# A nanobody against a Leuconostoc single-stranded DNA-binding protein

The starting design is a 115-residue nanobody that lies across a helix of its target, a single-stranded DNA-binding protein from Leuconostoc. All structures and binding changes here come from a computational model and have not been observed experimentally.

Target sequence: MNQVQLIGRLTRDVDLRYTQSGKAVATFTLAIDRPFRRDGDERVADFIPVVMWGKTAENITALTLKGHRIAIIGSLQSRSYVDKNDTKHYVIEVNGNEFELLENKKTTPQNETELGLTEDNLPY

Starting nanobody: QVQLQESGGGLVQAGGSLRLSCAVSGIDDDDYGNYWYRQAPGKQRELVAIIKVNGGTIYADSAKGRFTISRDNTKNTVYLQMDNLKPEDTAVYYCNASSLYDDYWGQGTQVTVSS

Numbering runs sequentially along each chain, without an antibody scheme. The binder's Tyr35 and Tyr37 hydrogen-bond to the helix, around the target's Lys55, Glu58 and Asn59. CDR2 covers the target's Ala62, Leu63 and Leu65, while CDR3 reaches Lys55 and the strand around Phe99.

## CDR2 and the flank of CDR1

The first step, Asn54His in CDR2, is predicted to stabilize the complex. Both side chains rest against the target's Leu65, and the histidine ring may cover it better. The contacts offer no clear explanation, especially as the binder's Lys52 loses its salt bridge to the target's Asp13. His54 is carried forward.

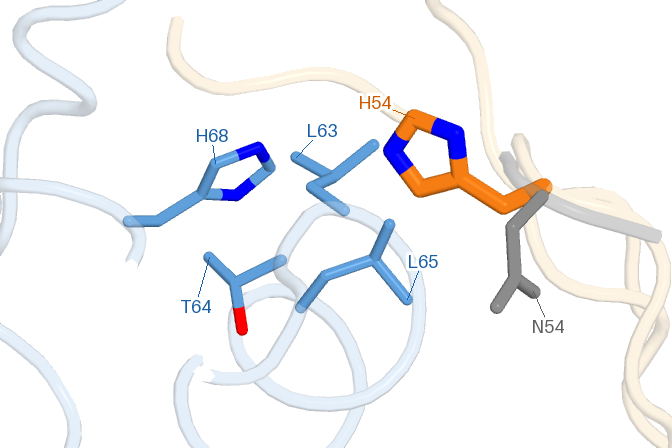
Asn54His near the target's Leu65 and His68, with the old side chain gray, the new one orange and target residues blue. Here and below, any dashes link polar atoms that lie close in one sampled model; the text follows the consensus of the predictions, so the two can differ.

With Asp30Trp + His54Val, computed binding goes down sharply. Val54 still touches the target's Leu65, but Trp30 finds no lasting partner where the aspartate paired with the target's Lys106. The missing charge pair is a plausible cause, though either mutation could be responsible.

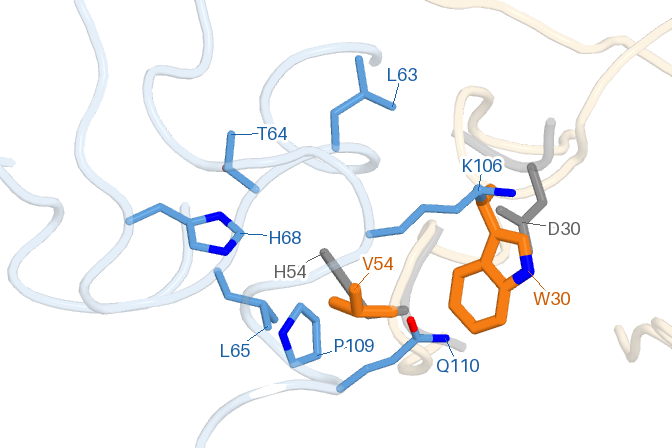
Asp30Trp + His54Val, shown with the target's Leu65, His68 and Lys106.

Asp29Ser + Ile50Pro brings a large predicted loss, and the model cannot place the binder reliably. Asp29 had formed a salt bridge with the target's Lys105, and Ile50 had leaned on the target's Glu58. Serine removes the charge, while proline may distort the strand leading into CDR2.

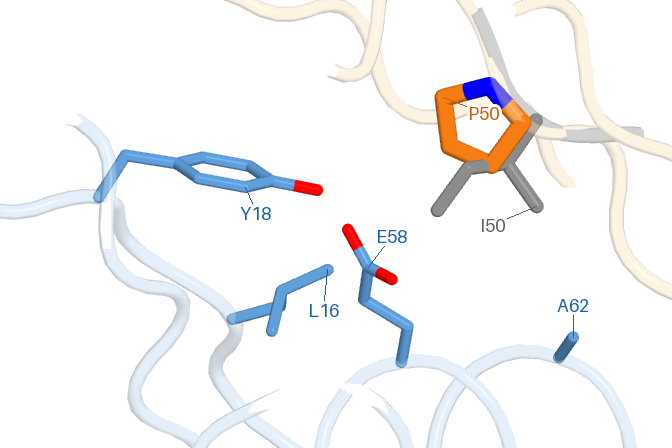
Ile50Pro beside the target's Leu16, Tyr18, Glu58 and Ala62.

## The target helix and its neighbors

Ser98Asp in CDR3 is computed to be strongly unfavorable. This is surprising, because serine's hydrogen bond to the target's Lys55 becomes a salt bridge, and the aspartate also bonds to the target's Asn59. However, the binder's Tyr35 loses its bond to the backbone of the target's Glu58. Stripping water from a carboxylate here may also cost more than the new pairing repays.

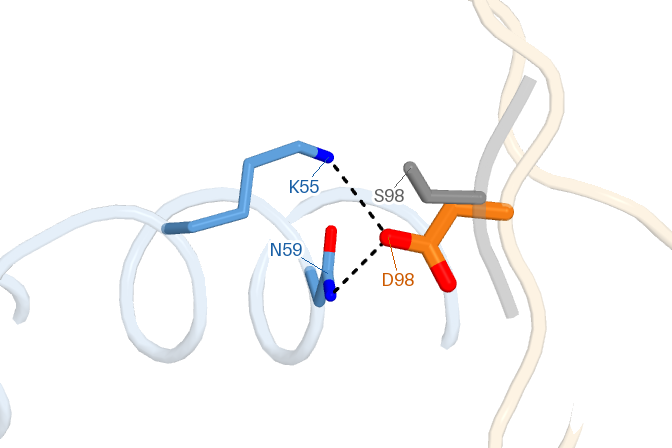
Ser98Asp next to the target's Lys55 and Asn59.

Asp31Tyr + His54Asp yields a predicted gain. Asp31 only brushed the target's Lys105, whereas Tyr31 hydrogen-bonds to the backbone of the target's Leu63 and lies against Leu63, Leu101, Lys105 and Lys106. An aromatic ring with a polar tip suits this mix of greasy side chains and available backbone.

Asp54 stays on the target's Leu65, although it brings a negative charge near Asp13. The pose shifts, and the binder's Lys52 regains its salt bridge. Tyrosine looks like the main contributor, but the pair is not tested separately. Both mutations join the best design so far.

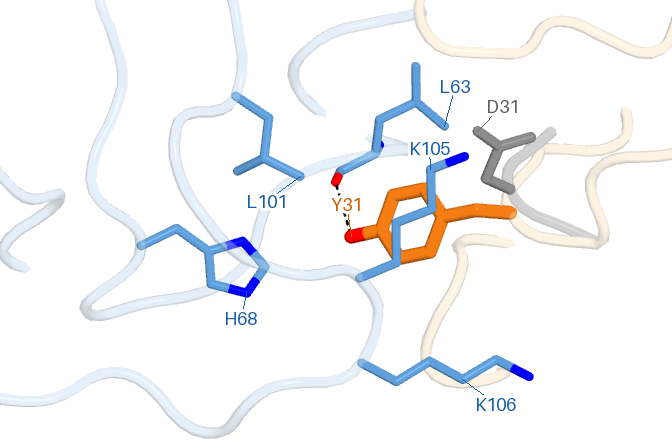
Asp31Tyr with the target's Leu63, His68, Leu101, Lys105 and Lys106.

Ile58Thr, in CDR2, is predicted to destabilize the complex greatly. Isoleucine packs against Leu16 on a target strand, and the smaller, more polar threonine fails to hold that contact. This single mutation suggests that covering Leu16 with a hydrophobic side chain matters.

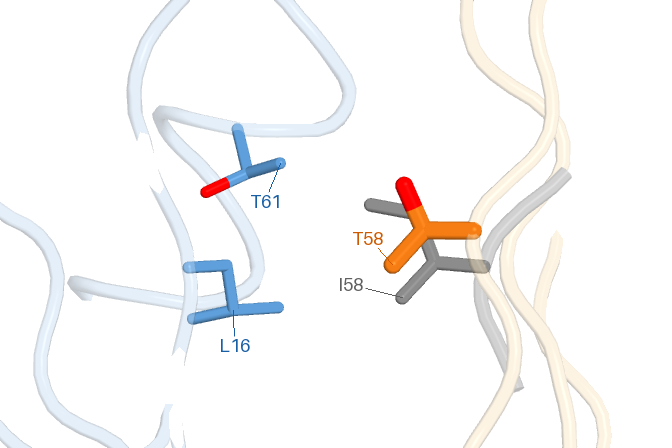
Ile58Thr near the target's Leu16 and Thr61.

Tyr31Gln + Ser98Thr is far inferior by the score. Glutamine keeps none of tyrosine's steady contacts around the target's Leu63 and Leu101. Thr98 touches the target's Asn59 instead of bonding to Lys55, and the binder shifts. The damage fits an important role for the ring, though threonine may share the blame.

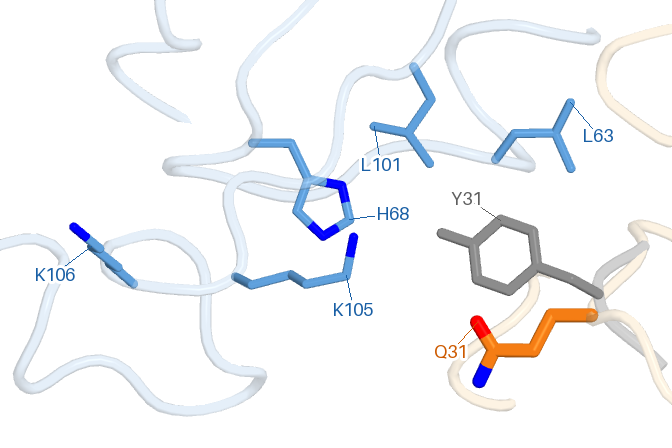
Tyr31Gln facing the target's Leu63, Leu101, Lys105 and Lys106.

After Lys52Asn + Ser98Tyr + Asp103Gln, computed binding falls steeply and no trustworthy pose emerges. Lys52 had paired with the target's Asp13, while Ser98 and Asp103 both engaged the target's Lys55. The step neutralizes both salt-bridging residues and puts a bulky ring in a small residue's place, so the cause cannot be singled out.

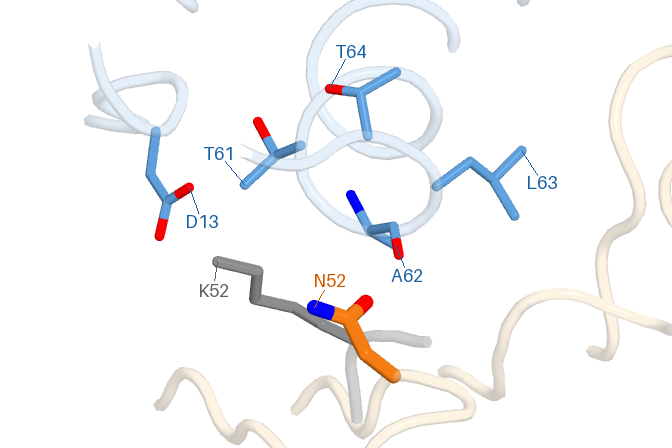
Lys52Asn, with the variant laid onto the earlier pose, near the target's Asp13 and Ala62.

## CDR1 and CDR2 over Ala62 and Leu16

Tyr32Glu + Gly33Tyr + Ile58Val gives a large predicted loss, again with an uncertain binding position. Tyr32 and Gly33 only grazed the end of the target helix, and a tyrosine may not fit where glycine sat. Valine also shortens the side chain that covered the target's Leu16.

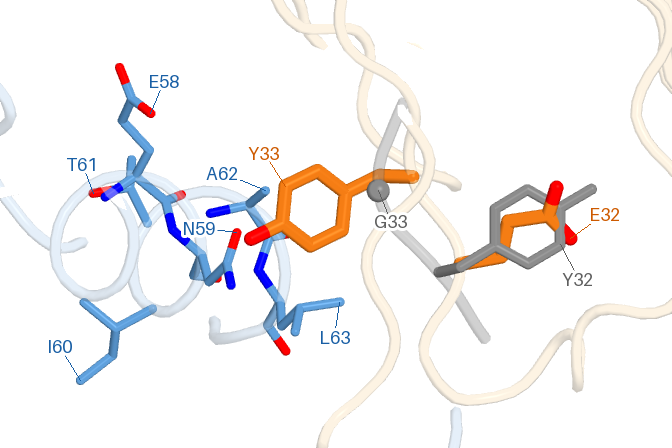
Tyr32Glu and Gly33Tyr, with the variant laid onto the earlier pose, by the target's Asn59, Ala62 and Leu63.

Gly33Ala + Ile58Phe + Ser98Ala is computed to be favorable. Ala33 settles on the target's Ala62, which glycine scarcely reached. Phe58 keeps the contact with the target's Leu16 and extends it to Tyr18. Ala98 gives up the hydrogen bond to the target's Lys55 and makes only glancing contact.

The pose shifts, and the binder's Lys52 and Asp54 both lose their interactions with the target's Asp13, one attractive and one repulsive. Better nonpolar packing probably outweighs the lost polar bonds, although no one mutation can claim the credit. All three are kept.

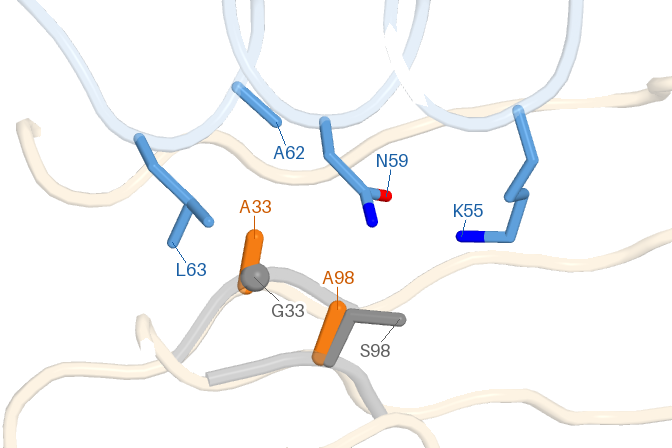
Gly33Ala and Ser98Ala, with the old binder laid onto the new pose, beside the target's Lys55, Asn59, Ala62 and Leu63.

Ala33Val + Tyr35Val + Val53Leu is predicted to destabilize the complex severely. Val33 adds contact with the target's Leu63, but Val35 loses tyrosine's packing on Glu58 and its hydrogen bond to Asn59. Leu53 loses valine's packing on the target's Leu63 and its backbone bond to Ala62. Much of the hold on the helix disappears, which suggests that shape matters here as well as hydrophobicity.

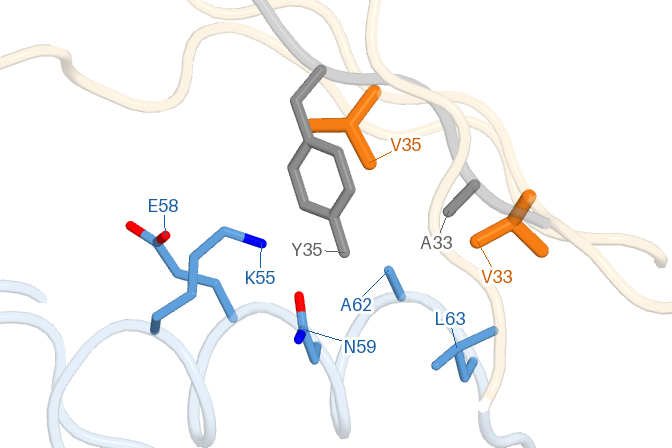
Ala33Val and Tyr35Val against the target's Glu58, Asn59, Ala62 and Leu63.

## The two ends of the helix

Asp54Glu leaves computed binding essentially unchanged. Glutamate rests on the target's Leu65 just as aspartate does, and its extra length adds no new partner. Asp54 stays.

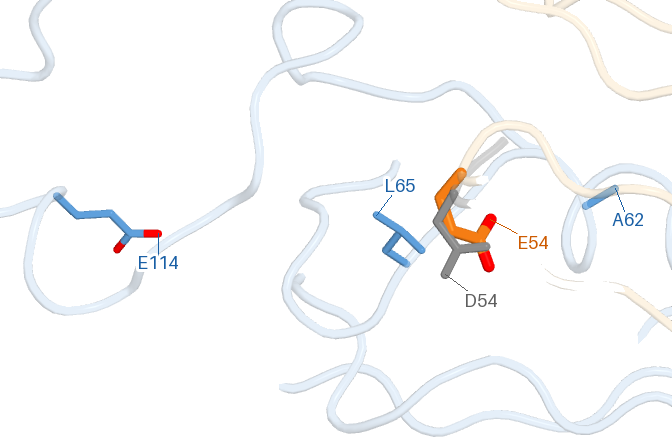
Asp54Glu with the target's Ala62, Leu65 and Glu114.

Asp103Arg, in CDR3, sends computed binding far down. Aspartate forms a salt bridge with the target's Lys55, while arginine carries the same charge as that lysine and bonds to the target's Asn59 instead. The binder's Tyr31, Tyr35 and Tyr37 all lose some packing too. The charge reversal seems to unsettle the wider interface.

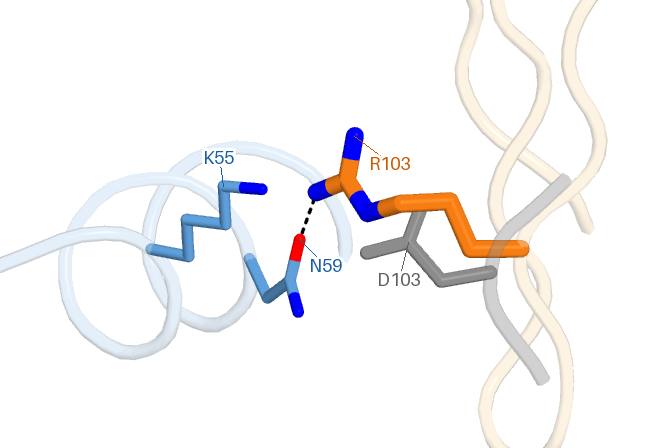
Asp103Arg near the target's Lys55 and Asn59.

## CDR2 along the helix

Ile50Glu + Ile51Leu is computed to be highly unfavorable, and the pose becomes unreliable. Ile50 only lightly touched the target's Leu16 and Ala62, and Ile51 had no steady partner, so lost contacts explain little. A charge in these largely nonpolar surroundings, or disturbed support for CDR2, could be responsible.

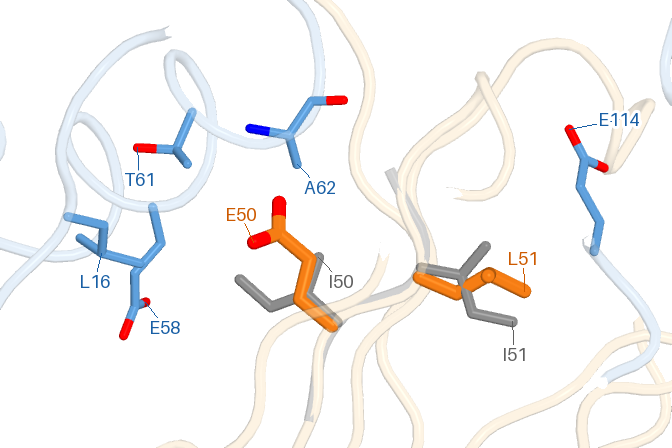
Ile50Glu and Ile51Leu, with the variant laid onto the earlier pose, near the target's Leu16, Glu58 and Ala62.

Val53Thr is inferior by the score. Threonine preserves both the backbone bond to the target's Ala62 and the packing on Leu63. Since the two side chains have nearly the same shape, the likely cost is placing a hydroxyl against leucine where a methyl used to be.

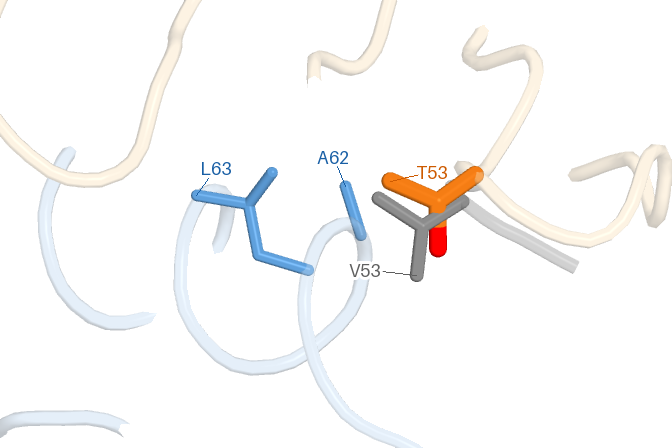
Val53Thr against the target's Ala62 and Leu63.

Lys52Ile + Val53Glu + Gly55Lys produces a large predicted loss, with no dependable placement of the binder. Lys52 and Val53 had covered the target's Ala62 and Leu63, while the binder's Gly55 had no stable contact. A charge at position 53 plausibly suits Leu63 even less than a hydroxyl, and replacing glycine may strain the CDR2 turn.

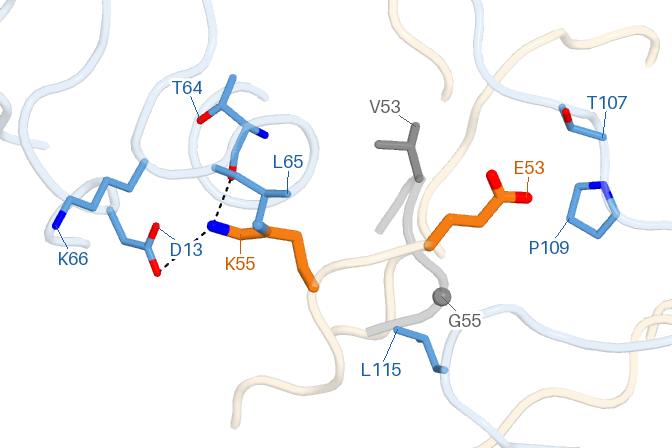
Val53Glu and Gly55Lys with the target's Asp13, Thr64, Leu65 and Lys66.

## What this target wants

The best design overall carries Asp31Tyr + Gly33Ala + Asn54Asp + Ile58Phe + Ser98Ala. It is far superior to the start by the score, and its interface is modelled with confidence.

Final nanobody: QVQLQESGGGLVQAGGSLRLSCAVSGIDDDYYANYWYRQAPGKQRELVAIIKVDGGTFYADSAKGRFTISRDNTKNTVYLQMDNLKPEDTAVYYCNAASLYDDYWGQGTQVTVSS

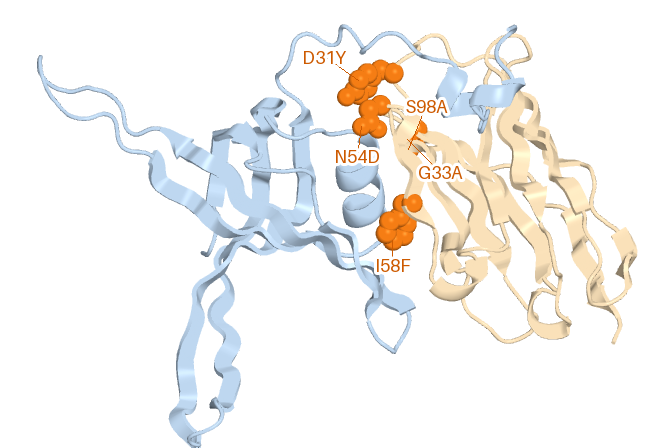
The final complex, with the target pale blue, the binder pale orange and side chains that differ from the start as orange spheres.

The predictions favor close, largely nonpolar packing around the target's Ala62 and Leu63. On the binder, that means Tyr31 reaching Leu63 and Leu101, a small residue such as alanine at 33, and Val53 with its backbone bond to Ala62. Binder position 58 needs a sizable hydrophobic side chain over the target's Leu16, with phenylalanine also reaching Tyr18. Tyr35 and Tyr37 supply packing and hydrogen bonds along the target helix.

Charge is favored in particular places, most clearly at the binder's Asp103, opposite the target's Lys55. Asp29 also pairs with the target's Lys105, though its value is not tested alone. Binder position 54 accepts several polar side chains against the target's Leu65, and position 98 does best with alanine or serine.

The clearest things to avoid in the binder are a polar replacement at 53 or 58, aspartate at 98 and a positive charge at 103. Proline or glutamate at 50 and larger residues at 33 also accompany predicted losses, but only in combination with other mutations.